# Designing a minibinder against a putative Oliverunavirus structural protein

The target is a putative structural protein from Oliverunavirus, possibly just one domain of it.

Target sequence: MSKALEIEGLEYQKKKALEEIAFSERVAVLLRNPDFQKIIMQEYIIDAAANFVASSGDPLLTKEQREDALAMAQAPGHLKRWLQITQTKADNLRDRLPEIDEEIEHLRAETEEDGE

Starting binder: RRHALRRFRLALLAVADDIFYDDTTLSPEEIAEYRARFQRIDSAVQAALDSDDDDLLTDDELDRLEREFVEWYRENGLDDIAEEFLFYWRGVRA

Structure prediction before any mutation:
């Protein structure tokens, strides 16, 4: 296996990690915004979802209406999960960056030693 | 040997990120099977990294773990995951 190809794989891994970290930082700006906190994190994710859950069990609604209400209740949860995932993934990637750099440096040193 | 184990583990983690965080088309059963196989392989690699040098995985053992990972995913219709792992691990593109 060529060391140049192995470095390419690691450099791609690093590039992807940096892009995802940068994206997560843009999301973090939204998460700190007071209007986002009030409108999305509280009113949509918590308050609206709770109302949709109540509708999903209302016997005066049709079956189709109750199923729609359940789907609407679940959507805020998926957004909340996705937002948290962007932050958790970036944290893991930040911890991994030094390891990626160390391995690239090691392979480059081996290539230089072999006269390649 | 220790560096090769670290690179192998980095490739495993990169693919896990794509499966667990980015792609939600997998069934719950497929995700559970992936997690079990990933955890088994990652545990073996981590144990080798945590031990003294004489307990490191040999080149033949690492080749076997690579084949096990790739073959399982190809056999289960997850060729994309297998090829992504090989790109991260060795820079080989399909």
């Amino acid at each position: 296996m060529s060391k140049a190809l192995e470095i390419e794989g690691l450099e791609y891994q690093k590039k992807k990690a940096l892009e995802e970290i940068a994206f997560s930082e843009r999301v973090a700006v939204l998460l700190r915004n007071p209007d986002f906190q009030k409108i999305i994190m509280q009113e949509y994710i918590i308050d609206a979802a709770a109302n949709f859950v109540a509708s999903s069990g209302d016997p005066l609604l049709t079956k189709e209406q109750r199923e729609d209400a359940l789907a609407m209740a679940q959507a805020p949860g998926h957004l909340k999960r996705w937002l948290q995932i962007t932050q958790t993934k970036a944290d893991n990637l930040r911890d991994r960056l030094p390891e990626i750099d160390e391995e690239i440096e090691h392979l480059r040193a081996e290539t230089e030693e072999d006269g390649e | 040997r220790r560096h090769a184990l670290r690179r192998f583990r980095l490739a495993l983690l990169a693919v896990a990120d794509d499966i667990f965080y980015d792609d939600t088309t997998l069934s719950p059963e497929e995700i559970a099977e992936y997690r079990a196989r990933f955890q088994r392989i990652d545990s073996a690699v981590q144990a080798a990294l945590d031990s003294d040098d004489d307990d490191l995985l040999t080149d033949d053992e690492l080749d076997r773990l690579e084949r096990e990972f790739v073959e399982w995913y190809r056999e289960n219709g997850l060729d994309d995951i297998a090829e992504e792992f090989l790109f991260y691990w060795r820079g080989v593109r399909a």

Every structure and binding outcome here comes from computation, and none has been measured.

## The beginning of helix 1

Q: What happens when the binder receives His3 to Phe and Arg6 to His in helix 1, plus Asp22 to Ile in the following loop?

A: This mutant heavily underperforms the starting design in silico, and cannot be placed reliably on the target. Originally, His3 hydrogen-bonds to target Glu103 and rests against His106, Arg6 also leans on Glu103, and Asp22 forms a salt bridge with target Lys89. Removing polar partners at both ends of the helix may be too much, but no single replacement can be blamed.

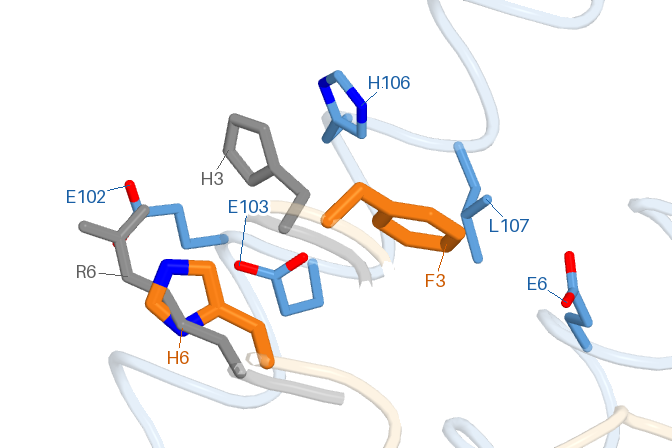
His3 to Phe and Arg6 to His, overlaid on the earlier pose near target Glu102, Glu103 and His106, with old side chains gray, new ones orange and target residues blue. Only one of the repeated predictions is pictured each time, with dashes for its possible hydrogen bonds; a bond that most other predictions lack is treated as absent in the text.

Q: The starting design remains the current lead. How does Arg7 to Ile, in binder helix 1, compare?

A: It is predicted to weaken binding. Arginine lies along target Leu10, Glu103 and Leu107 and pairs its charge with Glu103, whereas isoleucine keeps only target Leu10. Binder Arg6 and Arg9 pick up salt bridges to target Glu103 and Glu99, but these apparently cannot replace a side chain offering both reach and charge.

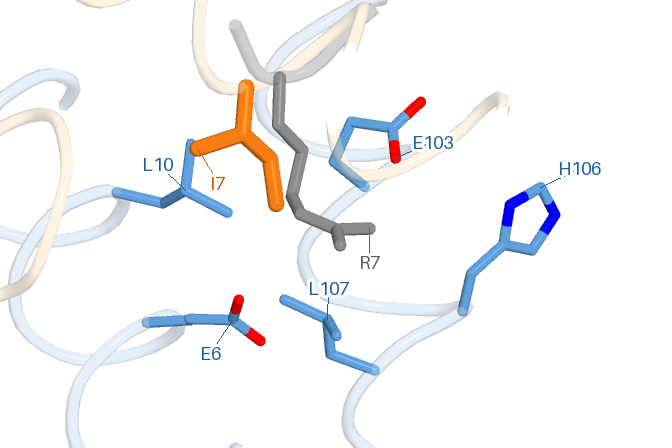
Arg7 to Ile beside target Leu10, Glu103 and Leu107.

## Helix 4 and the far end of helix 1

Q: What does Glu84 to Asp do in binder helix 4?

A: Predicted binding is essentially unchanged. The shorter acid loses the salt bridge to target Lys16, and binder Arg90 leaves target Met1, while binder Tyr88 gains a backbone hydrogen bond with target Gln13. The bridge seems dispensable.

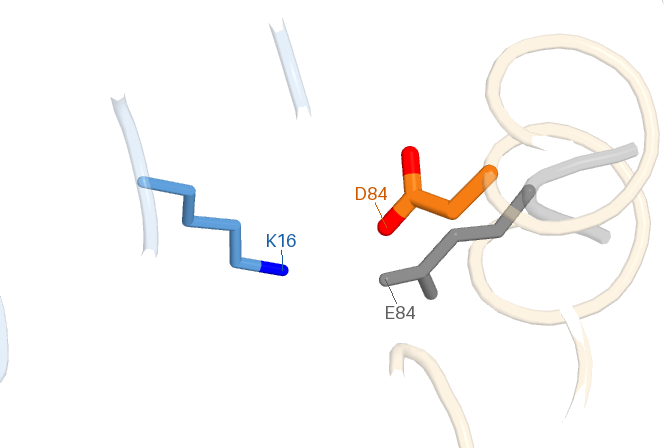
Glu84 to Asp near target Lys16.

Q: How does the binder fare with Asp17 to Met, Asp22 to Gln and, in helix 4, Arg90 to Leu?

A: It ties with the current lead in silico. Met17 gives up the salt bridge to target Arg96 but sits against Lys89 and Asn92. Gln22 loses the bridge to target Lys89, and Leu90 trades target Met1 for a faint touch on Leu5 and Glu6. Methionine's packing may offset the lost charge pairs.

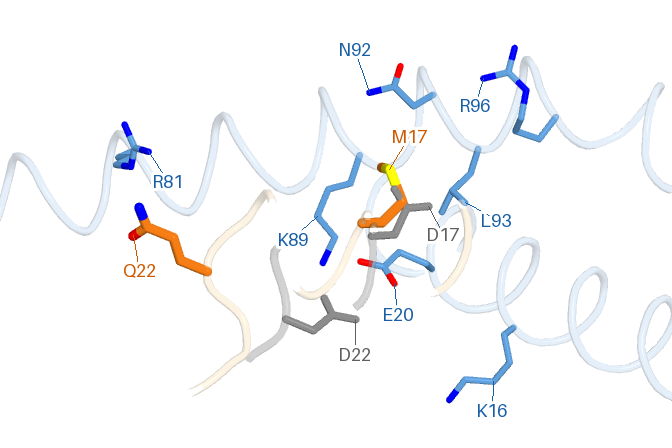
Asp17 to Met and Asp22 to Gln near target Lys89, Asn92 and Arg96.

Q: What follows from Ala14 to Asp, midway along binder helix 1?

A: Computed binding hardly moves. Alanine merely rests on target Gln13, and aspartate adds a hydrogen bond to its amide. Binder Leu10 gains a backbone hydrogen bond with the same glutamine, while binder Arg90 loses target Met1. The cost of taking a carboxylate out of water may cancel the new bonds.

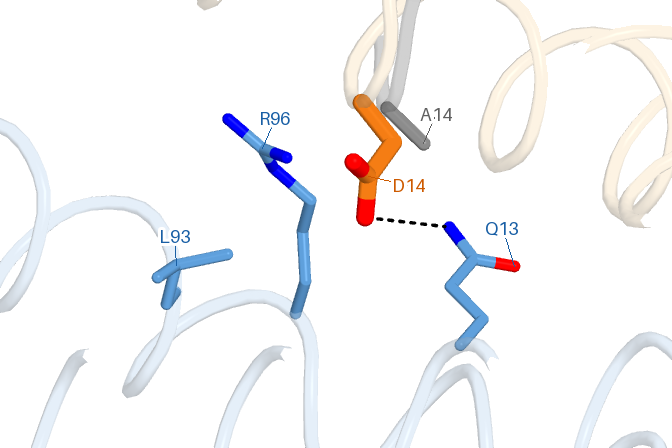
Ala14 to Asp with target Gln13, Leu93 and Arg96.

Q: And Tyr21 to Leu, at the end of binder helix 1?

A: The mutant performs about as well as the current lead in silico. Leucine covers target Ile85 and Lys89 as tyrosine does, and binder Asp18 gains a salt bridge to Lys89. This patch seems to need nonpolar surface more than an aromatic ring.

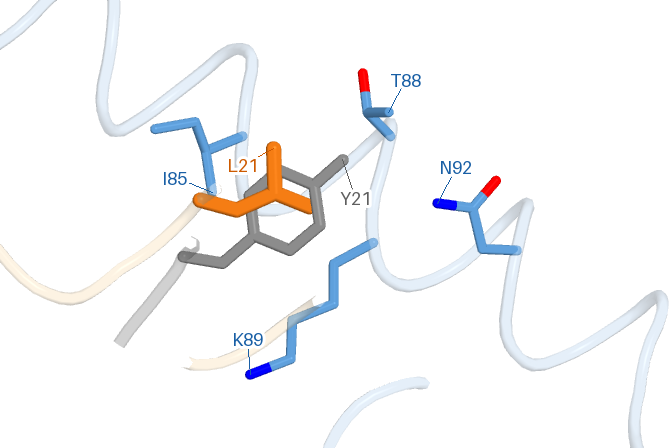
Tyr21 to Leu beside target Ile85, Thr88 and Lys89.

Q: What is the effect of Gly91 to Ala, in the binder loop after helix 4?

A: Weaker binding is predicted. Glycine only grazes target Leu5 and Gly9, while alanine settles against Leu5 and Glu6. Binder Arg90 loses target Met1, but that also happens in neutral mutants, so the contacts do not explain the decline. Perhaps the loop needs glycine's flexibility.

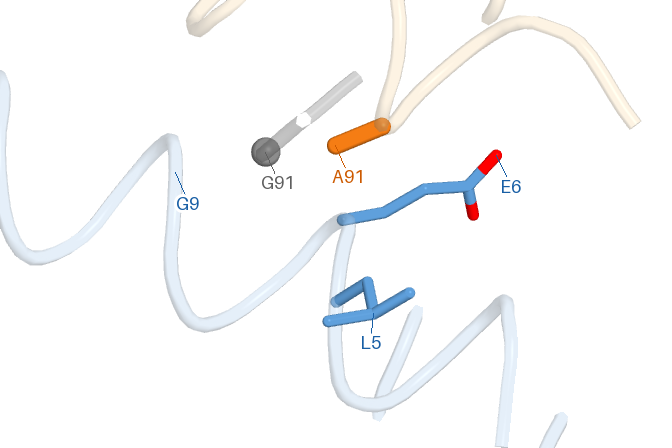
Gly91 to Ala near target Leu5, Glu6 and Gly9.

## Across both contact helices

Q: What comes of combining Arg6 to Leu, Phe87 to Tyr and Gly91 to Glu in the binder?

A: The mutant underperforms badly in silico, with no dependable binding pose. In the current lead, Arg6 meets target Glu103 and Phe87, in helix 4, meets target Tyr12. Losing a positive charge beside an acid could hurt, as could adding a hydroxyl to a packed ring or once again replacing the glycine.

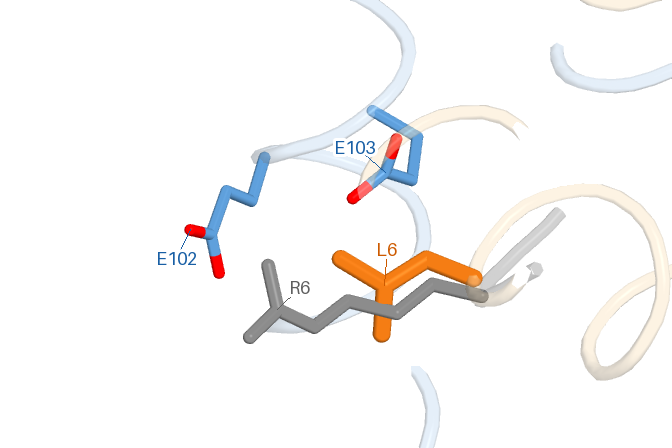
Arg6 to Leu, overlaid on the earlier pose near target Glu102 and Glu103.

Q: How about binder Asp17 to Trp, Glu84 to Arg and Arg90 to Gln?

A: Binding is predicted to weaken sharply, and the pose becomes uncertain. The original residues contact target Lys89 and Arg96, Lys16, and Met1, respectively. All three positions tolerate other replacements, so the particular newcomers are suspect: tryptophan is bulky, and Arg84 would face the like charge of target Lys16.

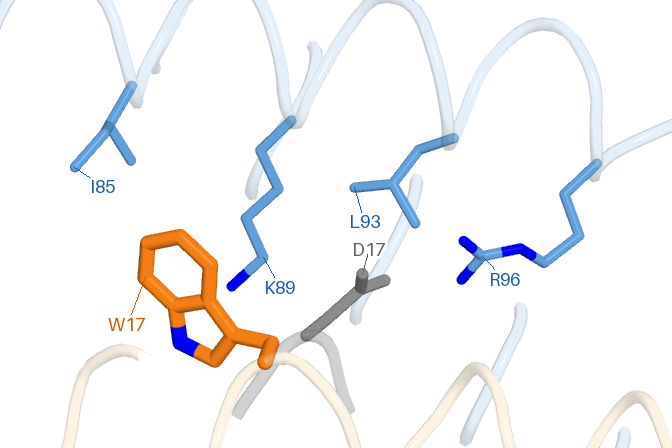
Asp17 to Trp, overlaid on the earlier pose near target Lys89, Leu93 and Arg96.

Q: What if binder helix 1 takes Arg7 to Tyr, Leu13 to His and Tyr21 to Arg?

A: It underperforms by a wide margin in silico, and no convincing complex emerges. Arg7's salt bridge to target Glu103 is no longer possible, Leu13's packing on target Arg96 is altered, and a positive charge replaces the ring beside target Ile85 and Lys89. Any of these could contribute.

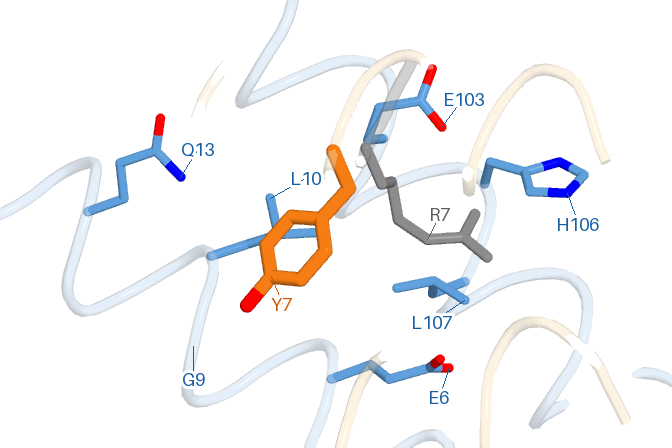
Arg7 to Tyr, overlaid on the earlier pose near target Leu10, Glu103 and Leu107.

Q: Where do Leu10 to Ala, Asp17 to Pro and Asp22 to Glu leave the binder?

A: They are predicted to weaken binding greatly, leaving its position unresolved. Binder Leu10 normally nestles among target Arg96, Glu99 and Ile100, a space alanine would struggle to fill. Proline removes the charge facing target Arg96 and may kink helix 1. Glu22, which keeps the charge facing target Lys89, looks the mildest change.

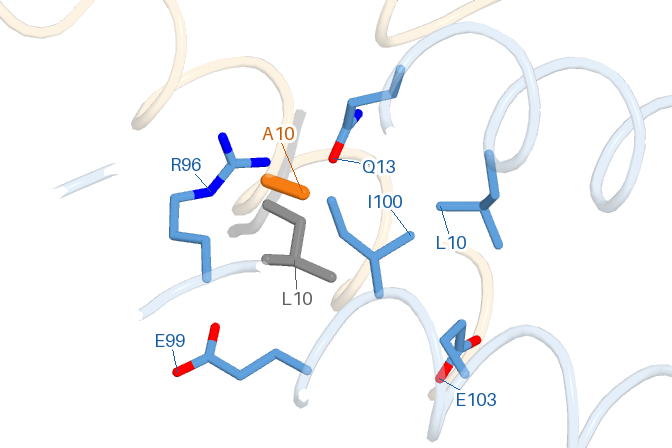
Leu10 to Ala among target Arg96, Glu99 and Ile100.

Q: What results from Ala11 to Thr and Asp18 to Asn in binder helix 1, with Tyr88 to Asp in helix 4?

A: This mutant underperforms the current lead in silico. Thr11 turns a glancing contact with target Gln13 into a hydrogen bond, and Asn18 loses a marginal contact with target Lys16. Tyr88 packs on target Tyr12 and Gln13 and hydrogen-bonds to Lys16, but aspartate only brushes Tyr12 and Gln13. Binder Phe87 also leaves target Tyr12, making lost aromatic packing the likeliest cause.

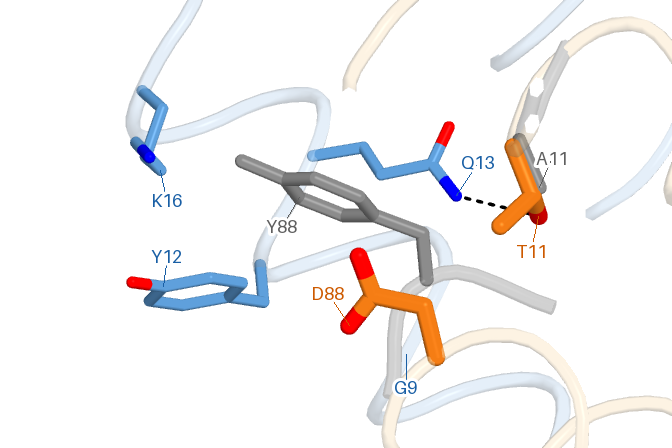
Tyr88 to Asp and Ala11 to Thr near target Tyr12, Gln13 and Lys16.

Q: How do binder Leu10 to Phe, Asp18 to Tyr and Phe87 to Ile work together?

A: Much weaker binding is predicted, without a trustworthy pose. Phenylalanine may crowd leucine's space by target Ile100, tyrosine adds bulk near target Lys16, and isoleucine removes a ring from target Tyr12. Their effects cannot be separated.

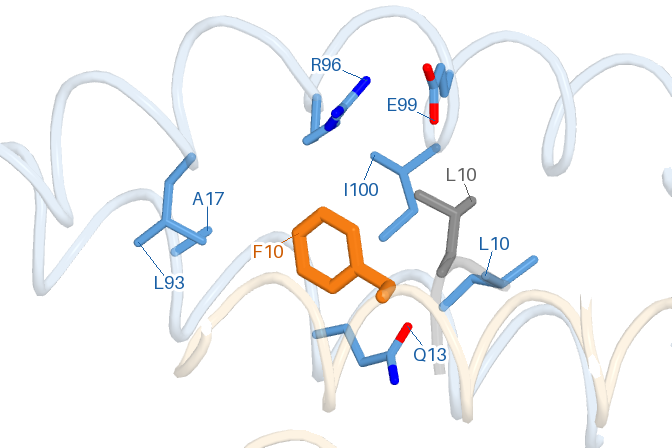
Leu10 to Phe among target Arg96, Glu99 and Ile100.

## The middle of helix 1 and its surroundings

Q: What happens when binder Ala14 to Asp and Glu84 to Asp are joined by Asn76 to His in helix 3?

A: The mutant outperforms the starting design in silico and becomes the current lead, carrying all three replacements forward. Asp14 hydrogen-bonds to target Gln13, Asp84 loses target Lys16, and position 76 has no steady target contact before or after. Binder Arg6 gains a salt bridge to target Glu103, binder Leu10 a backbone hydrogen bond with target Gln13, and binder Asp17 a hydrogen bond to target Asn92. Each aspartate replacement is neutral alone and His76 is untested alone, so the credit goes to the combination.

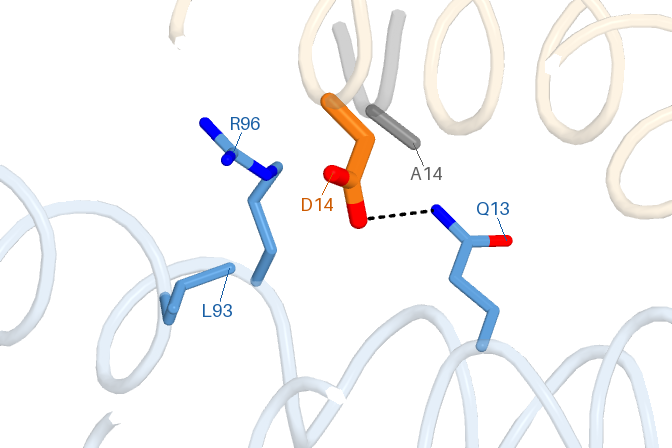
Ala14 to Asp with target Gln13, Leu93 and Arg96.

Q: Starting from this design, what do binder Leu13 to Val, Asp17 to Thr and, in the tail, Arg93 to Gln do?

A: They are predicted to weaken binding. Val13 still rests on target Arg96, but Thr17 exchanges the bonds to target Asn92 and Arg96 for packing on Lys89. Gln93 loses a faint contact with target Tyr12. Binder Arg6 also drops its bridge to target Glu103, and binder Tyr21 leaves target Lys89, suggesting that helix 1 is less well seated.

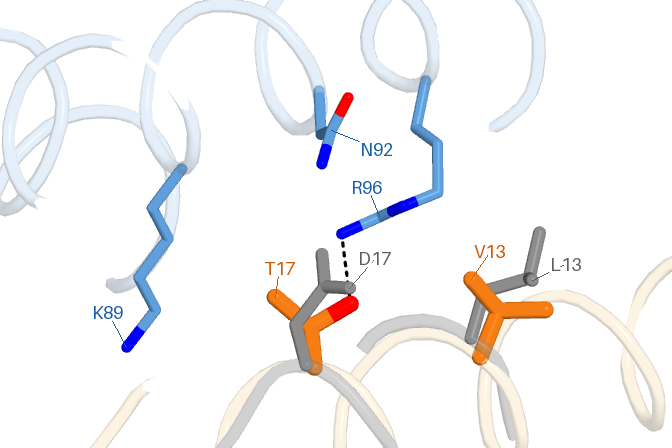
Asp17 to Thr and Leu13 to Val near target Lys89, Asn92 and Arg96.

Q: What about binder Arg7 to Phe, Leu13 to Glu and Tyr88 to His?

A: In silico, this mutant severely underperforms the current lead and finds no reliable pose. Phenylalanine cannot supply Arg7's salt bridges, now to both target Glu6 and Glu103, and histidine offers target Tyr12 and Gln13 a smaller ring. Glu13 could in principle pair with target Arg96, but any benefit is hidden.

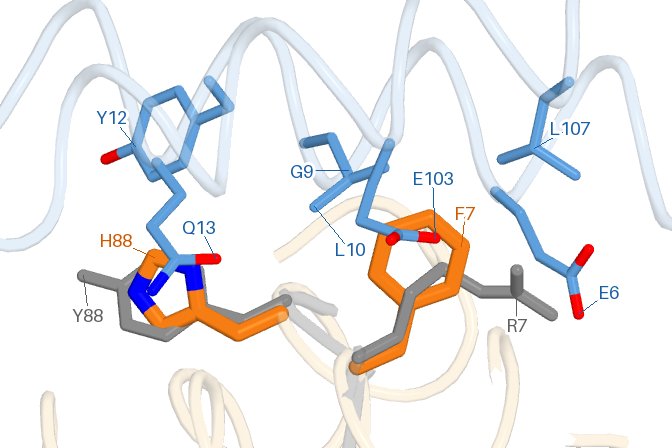
Arg7 to Phe and Tyr88 to His, overlaid on the earlier pose near target Glu6, Tyr12, Gln13 and Glu103.

Q: How does binder Leu13 to Ser perform on its own?

A: It is predicted to strengthen binding, and this mutant becomes the current lead. Serine keeps leucine's contact with target Arg96 and adds a backbone hydrogen bond with it, while binder His3 gains a hydrogen bond to target His106. A small polar side chain may let the helix settle more favorably against the arginine.

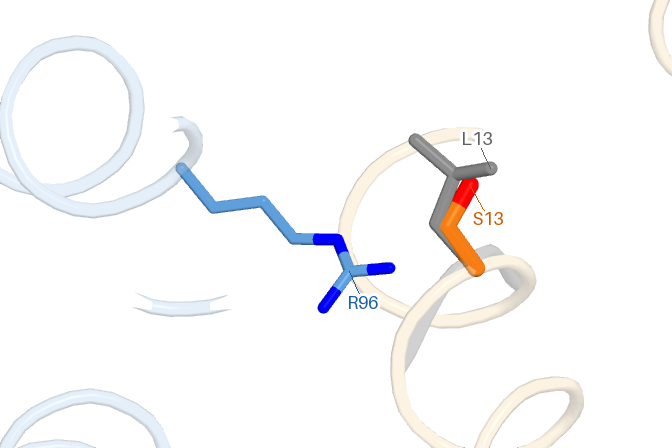
Leu13 to Ser beside target Arg96.

Q: With Ser13 retained, what follows from binder Arg6 to His, Asp17 to Gln and Phe87 to Gly?

A: Predicted binding weakens drastically, and the pose is no longer credible. In the current lead, Arg6 bridges to target Glu102, Asp17 bonds to target Asn92 and Arg96, and Phe87 covers target Glu8, Gly9 and Tyr12. Removing two charges and a ring probably loosens both helices at once.

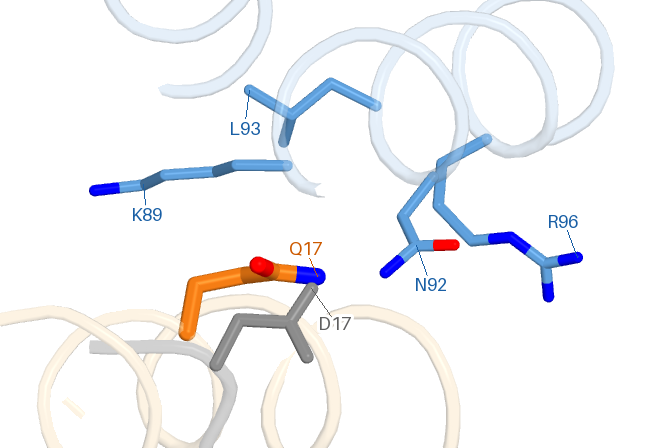
Asp17 to Gln, overlaid on the earlier pose near target Lys89, Asn92 and Arg96.

## The whole interface

The best design carries Leu13 to Ser, Ala14 to Asp, Asn76 to His and Glu84 to Asp. It far outperforms the starting design in silico, with a confidently predicted interface.

Final binder: RRHALRRFRLALSDVADDIFYDDTTLSPEEIAEYRARFQRIDSAVQAALDSDDDDLLTDDELDRLEREFVEWYREHGLDDIAEDFLFYWRGVRA

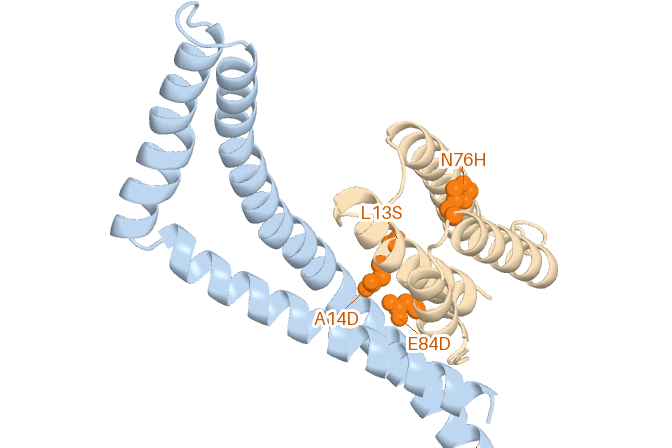
The final complex, with the target pale blue, the binder pale orange and side chains that differ from the start as orange spheres.

The predictions favor a helix 1 whose charges complement the target's. At the acidic end, binder Arg7 bridges target Glu6 and Glu103 while packing on target Leu10 and Leu107, supported by binder His3 and Arg6. At the basic end, binder Asp17 pairs with target Arg96, and binder Asp18 and Asp22 with target Lys89, although some of these pairs appear replaceable.

Between the ends, the models favor a medium-sized hydrophobe at binder position 10, against target Ile100, and a small polar serine at position 13. Binder position 21 takes tyrosine or leucine over target Ile85. In helix 4, binder Phe87 and Tyr88 supply aromatic packing around target Tyr12, while the salt bridge from position 84 is optional.

The clearest changes to avoid, on these predictions, are swapping binder Arg7 for a hydrophobe and giving Gly91 a side chain. Evidence from combined replacements also cautions against resizing binder Leu10, removing the helix 4 rings, putting proline in helix 1, or facing target lysines with positive charges.